# Reading side-chain changes in a minibinder against an FMN reductase

The target is NADPH-dependent FMN reductase from Bacteroidales.

Target sequence: MSKKVLILSGSPRHRGNSDILCDQFMKGALEAGNEVEKFFIADHNIGYCSACYYCRHHDGECCKKDDMRLLMPKLLEADVIVLATPVYMYSLSAQLKAVIDRAVAQYEVIRDKEMYYIMTAAEDEPNTMDTTLGCLRGWADCIPGSKEMGVIYGKGVYEKGEVLSTPAFNEAYQMGKSVK

Starting binder sequence: GLEFIEEATEEQLRELARYALKFMVANGLLEPGAEEYVDDDDITFRAIVLSIFRKNLNEEQKEEVKEYYEENIAQ

Folding the sequences together gives this model.
């Protein structure tokens, strides 16, 4: 059965190493017969959550009139969510974090998602991405019925394109193909 | 051994990256597709070439790719 796949690219840069892996995941998932959309967060106007609690009193509607209005329906409709980020200062990008914070407006309605995580980091040490992965998993824990389906680590990549010659390049493609 | 990469121009490095990625695919070291990125202006070709030589090629393969560079690109 075809699935709706939403890829959230948290890279601040087009063609950043994590964004290249998003394109490979998308290529694989499309070839497997799914509906796939990559949302490149940095191209959109998504402000920070103000903790105003408006959404709690207005059926999950956020008072901010920005591009989260485009993204929220996609989050609700997706069967599969891919969270992709470079690891900056041992954590996820500011771009992705803003989306995660803003999704609080509908956190009880976002449910039953297959989750994939894509991370890239300049460090090549085994544990370099543990804190970032913990943050991504923490959000998934707030999603009722979420299921972690896979994790891709692009280690030792800093300059744009270094991921091209790493195992992660093919791994992202193959993981996308595995979406059924 | 890798001083020629330091001295190469950006255009020489783009062509070397193109050849090296295709070489990796032809030798089963990489799946097809990465070589399509060499026409992208946002890619840091020196870093890719260094990574390939340091991490992806055995000594015979390094010599073969370097020889191609010297014969076909370095002028």
């Amino acid at each position: 059965m075809s699935k709706k796949v939403l890829i959230l690219s948290g890279s601040p840069r087009h063609r950043g190493n994590s964004d290249i892996l998003c394109d490979q995941f998308m290529k694989g998932a499309l070839e497997a017969g799914n509906e796939v959309e990559k949302f490149f967060i940095a191209d959109h106007n998504i402000g920070y959550c103000s903790a105003c609690y408006y959404c709690r009193h207005h059926d999950g509607e956020c008072c901010k009139k920005d591009d989260m209005r485009l993204l929220m329906p996609k989050l609700l409709e997706a069967d599969v969510i891919v969270l992709a980020t470079p690891v900056y200062m041992y954590s996820l990008s500011a771009q992705l974090k803003a989306v995660i914070d803003r999704a609080v407006a509908q956190y009880e309605v976002i449910r039953d998602k297959e989750m994939y995580y894509i991370m890239t980091a300049a460090e090549d040490e085994p544990n370099t991405m543990d804190t970032t992965l913990g943050c991504l998993r923490g959000w998934a824990d707030c999603i009722p019925g979420s299921k972690e389906m896979g994790v891709i680590y692009g280690k030792g990549v800093y300059e744009k394109g270094e991921v091209l010659s790493t195992p992660a390049f093919n791994e992202a493609y193959q993981m996308g193909k595995s979406v059924k | 051994g890798l001083e020629f990469i330091e001295e190469a121009t950006e255009e020489q490095l783009r062509e070397l990256a193109r050849y090296a990625l295709k070489f990796m695919v032809a030798n089963g070291l990489l799946e097809p597709g990465a070589e399509e990125y060499v026409d992208d202006d946002d890619i840091t070709f020196r870093a890719i070439v260094l990574s390939i030589f340091r991490k992806n090629l055995n000594e015979e393969q390094k010599e073969e790719v370097k020889e191609y560079y010297e014969e076909n690109i370095a002028q």

All structures and binding outcomes here are computed predictions, not measurements.

## Round 1: Ala34Leu and Ala47Asn

The binder's helical Ala34 rests against target Leu164 and Phe169, and its Ala47 against target Glu159 and Glu162. What do Ala34Leu and Ala47Asn together do to affinity?

They reduce predicted affinity, so the parent sequence stays. The variant cannot be placed reliably on the target. Larger side chains may crowd these spots, but neither change can be blamed individually.

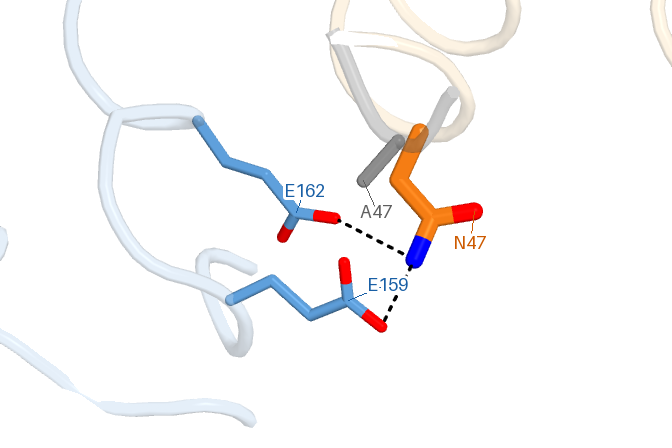
Ala47Asn near target Glu159 and Glu162, with the old side chain gray, the new one orange and target residues blue. In every panel, a dashed line is a polar contact in that particular model; only those that persist from model to model count as bonds in the text.

## Round 2: Ile43Leu

Ile43, in a binder loop, touches target Gly161. How would you characterise the effect of Ile43Leu?

Very favourable: predicted binding improves greatly, and the change enters the parent sequence. Leu43 lies against target Lys160, and binder Asn56 gains a hydrogen bond to target Ser165. Branching farther from the backbone probably lets the same hydrophobic bulk fit better.

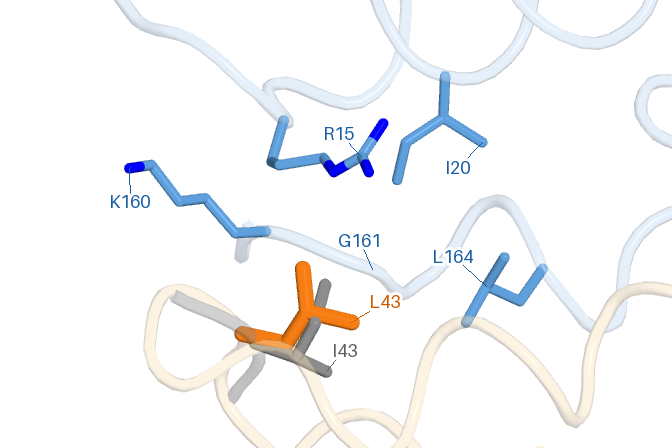
Ile43Leu with target Arg15, Ile20, Lys160, Gly161 and Leu164.

## Round 3: Gly33Tyr

The binder's loop residue Gly33 only grazes target Lys27 and Phe169. Does the Gly33Tyr variant hold the target more tightly?

Seemingly not; its predicted grip loosens sharply, and the change is dropped. Tyr33 merely brushes target Lys27. Binder Tyr37 switches its hydrogen bond from target Gln24 to Asp23, while binder Leu21 meets target Ser165. The loop may need glycine's backbone freedom.

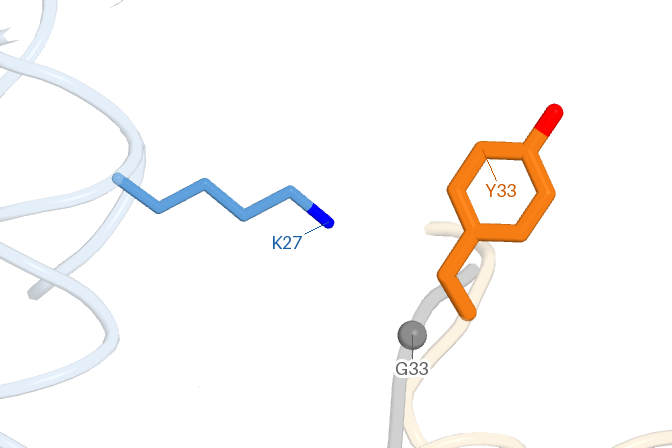
Gly33Tyr with target Lys27.

## Round 4: Thr44Asn

Binder loop residue Thr44 touches and hydrogen-bonds to target Glu159, and shares a backbone hydrogen bond with target Lys160. What is the binding outcome of Thr44Asn?

A predicted improvement, which joins the parent sequence. Asn44 keeps the same contacts, so these alone do not explain the gain. Its shape may suit the loop better than the beta-branched threonine does.

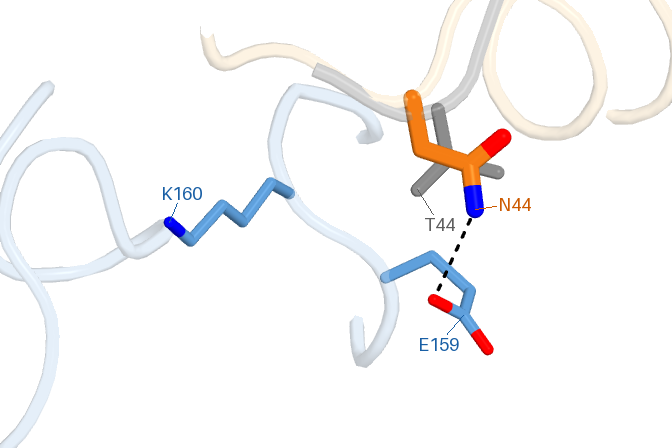
Thr44Asn with target Glu159 and Lys160.

## Round 5: Asn44Asp

Binder Asn44 now hydrogen-bonds to target Glu159 and the Lys160 backbone. What is the effect of Asn44Asp on binding?

Neutral, by prediction, so Asn44 stays. Asp44 loses the hydrogen bond to Glu159 and puts a negative charge beside that acidic residue, but keeps the packing and backbone bond. Size and shape may matter more here than side-chain hydrogen bonding.

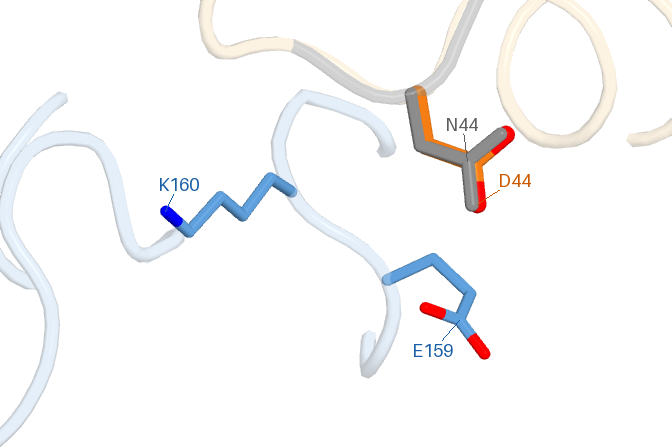
Asn44Asp with target Glu159 and Lys160.

## Round 6: Asn44Tyr

Binder Asn44 still bonds with target Glu159 and Lys160. Is binding enhanced by Asn44Tyr?

No, predicted binding is diminished, and the parent sequence stands. Tyr44 keeps the packing and backbone bond but loses the hydrogen bond to Glu159. Aspartate loses that bond without penalty, so the ring's bulk is the likelier cause.

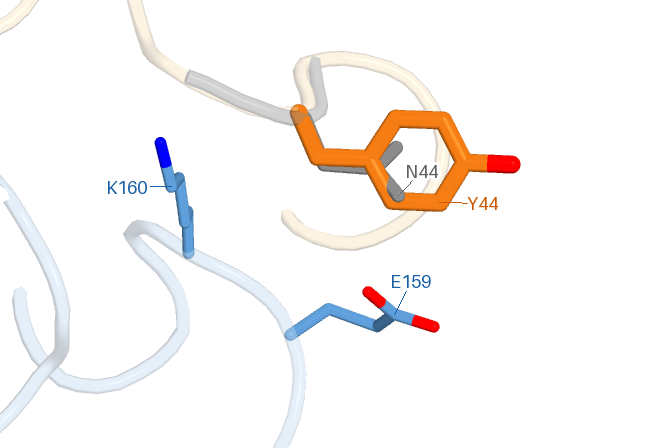
Asn44Tyr with target Glu159 and Lys160.

## Round 7: Lys22Leu and Tyr37Gln

Lys22, in the binder's second helix, has no consistent target contact. Tyr37, in its third, lies against target Ile20, Leu164 and Phe169 and hydrogen-bonds to Gln24. What do Lys22Leu and Tyr37Gln do to affinity?

They raise predicted affinity, and both enter the parent sequence. Gln37 retains contact with Leu164 and Phe169 and hydrogen-bonds to target Arg15, although binder Asn56 loses its bonds to target Ser165. Leu22 makes no lasting contact. Glutamine's amide may suit the arginine, or leucine may steady its helix; the contributions cannot be separated.

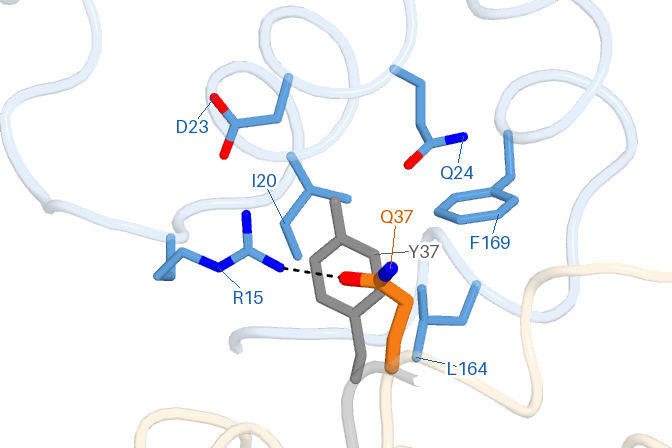
Tyr37Gln with target Arg15, Ile20, Asp23, Gln24, Leu164 and Phe169.

## Round 8: Leu43Tyr and Ile52Glu

Binder Leu43 touches target Lys160, while Ile52, in the binder's fourth helix, touches target Ser165. How would you characterise Leu43Tyr with Ile52Glu?

Very unfavourable: predicted binding suffers badly, and neither is kept. The modelled complex is too uncertain to show new contacts. An oversized ring or a partly buried charge could be responsible.

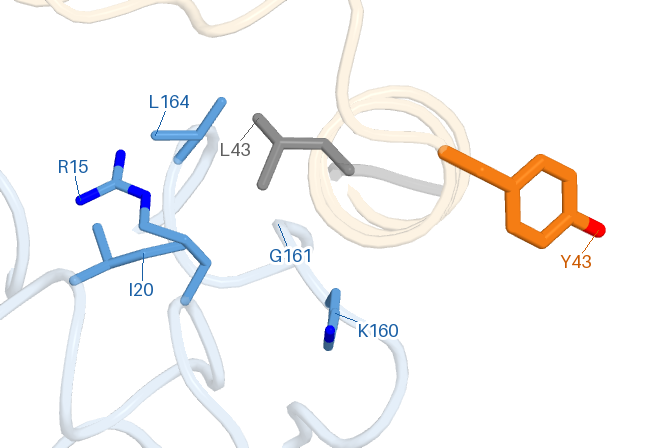
Leu43Tyr, overlaid on the parent sequence's pose, with target Arg15, Ile20, Lys160, Gly161 and Leu164.

## Round 9: Asp42Glu

Binder loop residue Asp42 sits against target Arg15. Does the Asp42Glu variant hold on more tightly?

Seemingly not; its predicted grip stays similar, and Asp42 remains. The longer Glu42 still touches Arg15 and adds a salt bridge to target Lys160. Competition from water and the cost of restraining flexible side chains may cancel that benefit.

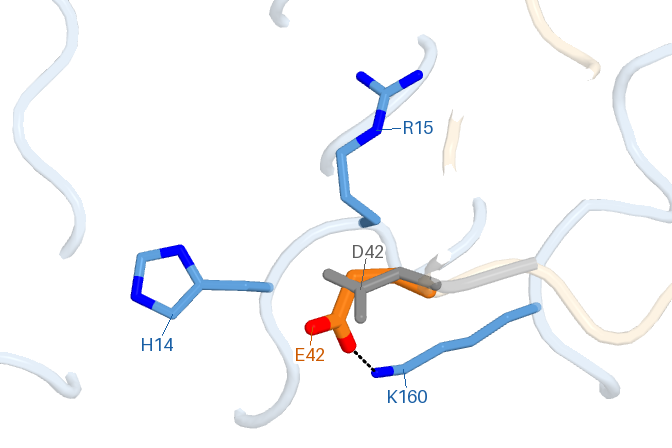
Asp42Glu with target His14, Arg15 and Lys160.

## Round 10: Ile52Leu

The binder's helical Ile52 rests on target Ser165. What is the binding outcome of Ile52Leu?

A large predicted reduction, so Ile52 stays. Leu52 still touches Ser165, and binder Asn56 even regains a hydrogen bond to that serine. The contacts do not explain the loss, though isoleucine's exact shape may matter.

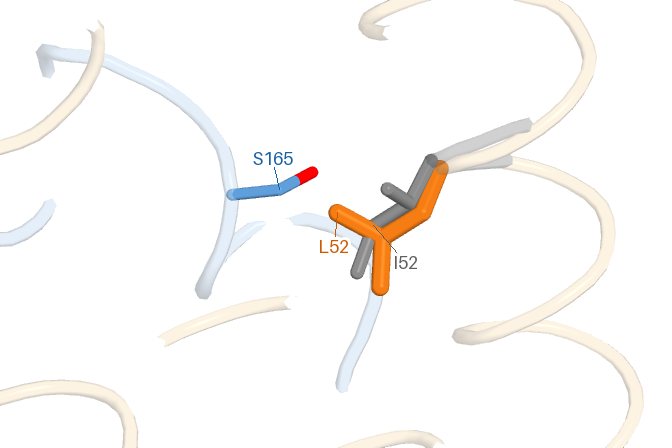
Ile52Leu with target Ser165.

## Round 11: Ala34Met

Ala34, in the binder's third helix, meets target Leu164 and Phe169. What is the effect of Ala34Met on binding?

Negative, by prediction, and the change is discarded. Met34 touches Phe169 but loses Leu164. A small methyl group probably lets the helix sit close to this hydrophobic patch, which would also fit the result involving Ala34Leu.

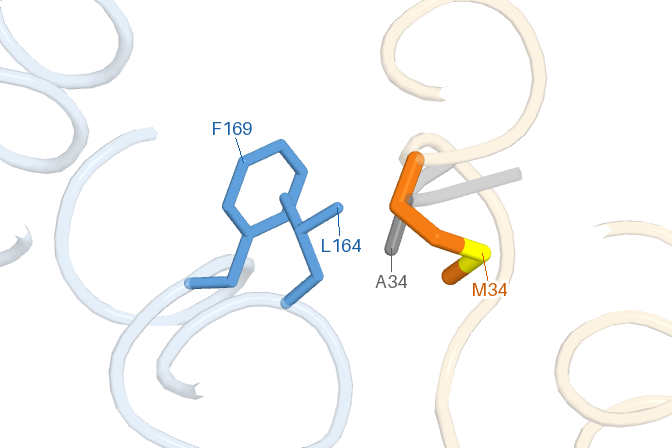
Ala34Met with target Leu164 and Phe169.

## Round 12: Leu21Tyr and Glu36Tyr

On neighbouring binder helices, Leu21 contacts target Ser165 and Glu36 just brushes target Lys27. Is binding enhanced by Leu21Tyr with Glu36Tyr?

No, predicted binding is greatly diminished, and both are dropped. Both tyrosines reach target Phe169, and Tyr36 also reaches Leu164. Binder Ala34 loses those partners, and binder Gln37 loses Leu164. The rings seem to displace existing packing. New backbone hydrogen bonds from binder Pro32 and Ala34 to target Asn170 and Gln24, respectively, do not compensate, nor does binder Leu30 meeting target Thr166.

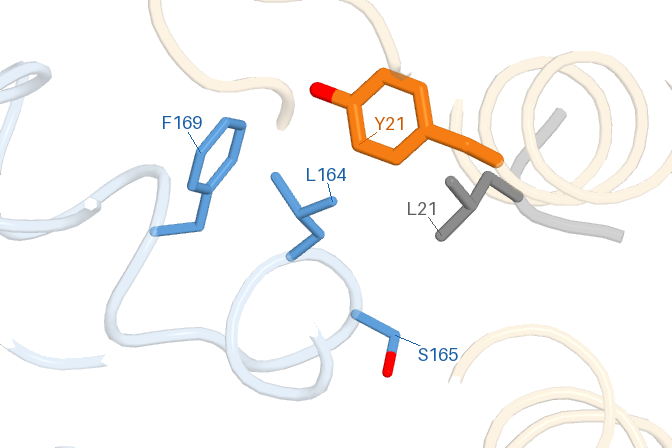
Leu21Tyr with target Leu164, Ser165 and Phe169.

## Round 13: Leu30Lys and Leu43Phe

In the binder's loops, Leu30 lies against target Ser165 and Leu43 against target Lys160. What do Leu30Lys and Leu43Phe do to affinity?

They reduce predicted affinity sharply, leaving the parent sequence unchanged. Phe43 spreads across target Arg15, Ile20, Lys160, Gly161 and Leu164, while Lys30 only skims Leu164 and Ser165. Binder Met24 loses target Ser165, and binder Asp42 loses target Arg15. The ring may wedge its neighbours away, or the charged lysine may disrupt nonpolar packing.

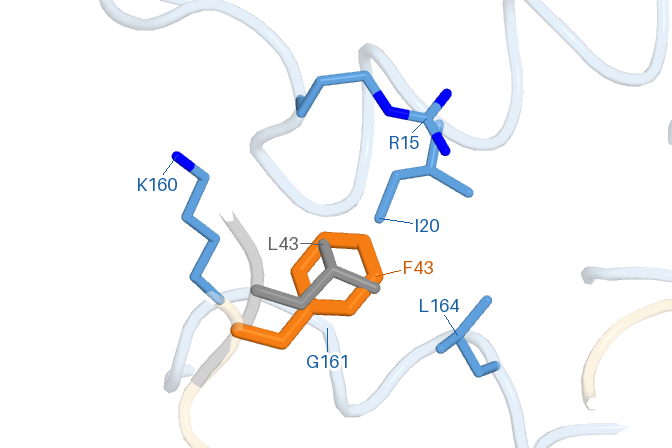
Leu43Phe with target Arg15, Ile20, Lys160, Gly161 and Leu164.

## Round 14: Asn44Asp

In a parent sequence that now carries Leu22 and Gln37, binder Asn44 still hydrogen-bonds to target Glu159 and Lys160. How would you characterise Asn44Asp in this setting?

Neutral: predicted binding is essentially unaltered, and Asn44 is retained. Asp44 again trades the Glu159 hydrogen bond for neighbouring like charges while preserving the packing and backbone bond. This supports the inference that shape matters most here.

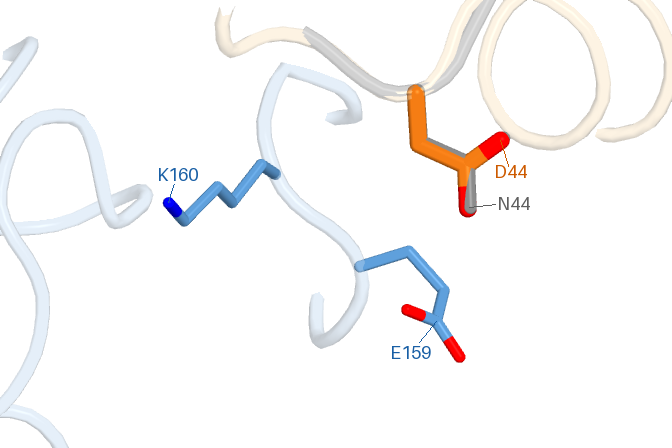
Asn44Asp beside target Glu159 and Lys160.

## Round 15: Leu30Ala and Ile48Thr

Binder Leu30 touches target Ser165, and Ile48, in the binder's fourth helix, covers target Gly161. Does a variant with Leu30Ala and Ile48Thr hold on more tightly?

Seemingly not; its predicted grip loosens, and neither change is kept. Ala30 has no stable target contact. Thr48 still touches Gly161 and hydrogen-bonds to its backbone, while binder Asn56 regains its bonds to target Ser165. Lost hydrophobic bulk at either position may outweigh these polar gains.

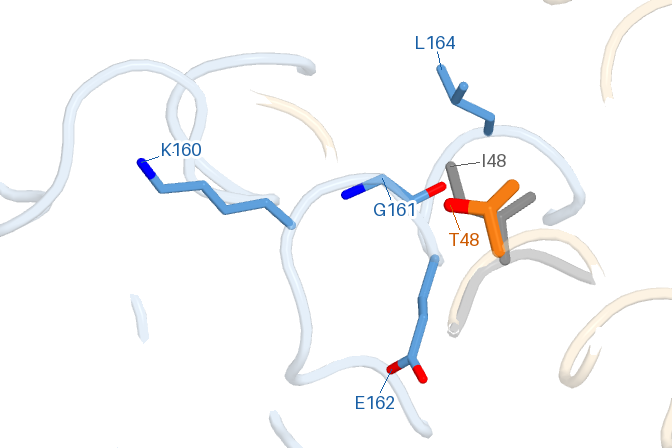
Ile48Thr with target Lys160, Gly161, Glu162 and Leu164.

## What this target wants from a binder

The best design carries Lys22Leu, Tyr37Gln, Ile43Leu and Thr44Asn. It is predicted to bind far better than the start, with a confidently modelled interface.

Final binder sequence: GLEFIEEATEEQLRELARYALLFMVANGLLEPGAEEQVDDDDLNFRAIVLSIFRKNLNEEQKEEVKEYYEENIAQ

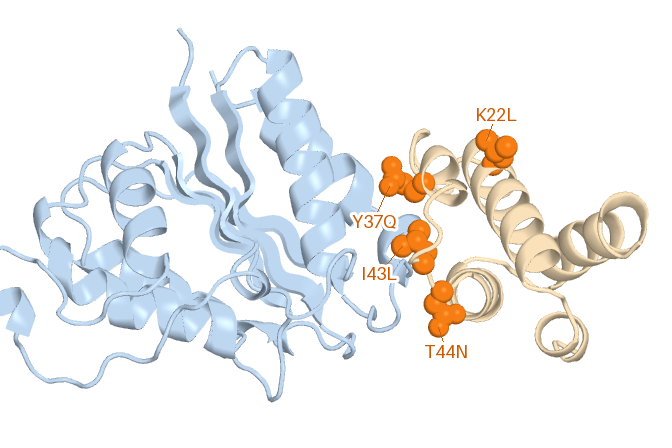
The final complex, with the target pale blue, the binder pale orange and side chains that differ from the start as orange spheres.

Along target Glu159 to Glu162, the predictions favour leucine at binder position 43 and a compact asparagine or aspartate at 44, whose backbone pairs with target Lys160. Binder Ala47 and Ile48 complete this surface, though neither is tested alone.

At target Leu164 and Phe169, they favour a small alanine at binder position 34. Binder Gln37, favoured together with Leu22, links this patch to target Arg15. That arginine also forms a salt bridge with binder Asp40 and touches binder position 42, where either acidic residue serves.

Around target Ser165, the favoured binder residues are nonpolar: Leu21, Met24, Leu30 and especially Ile52, which even leucine replaces poorly.

The predictions argue against tyrosine at binder positions 33 and 44 and against enlarging Ala34. Aromatic rings at binder positions 21, 36 and 43 are also suspect, although that evidence comes from paired changes. Overall, they favour preserving a close fit over adding bulk, hydrogen bonds or salt bridges for their own sake.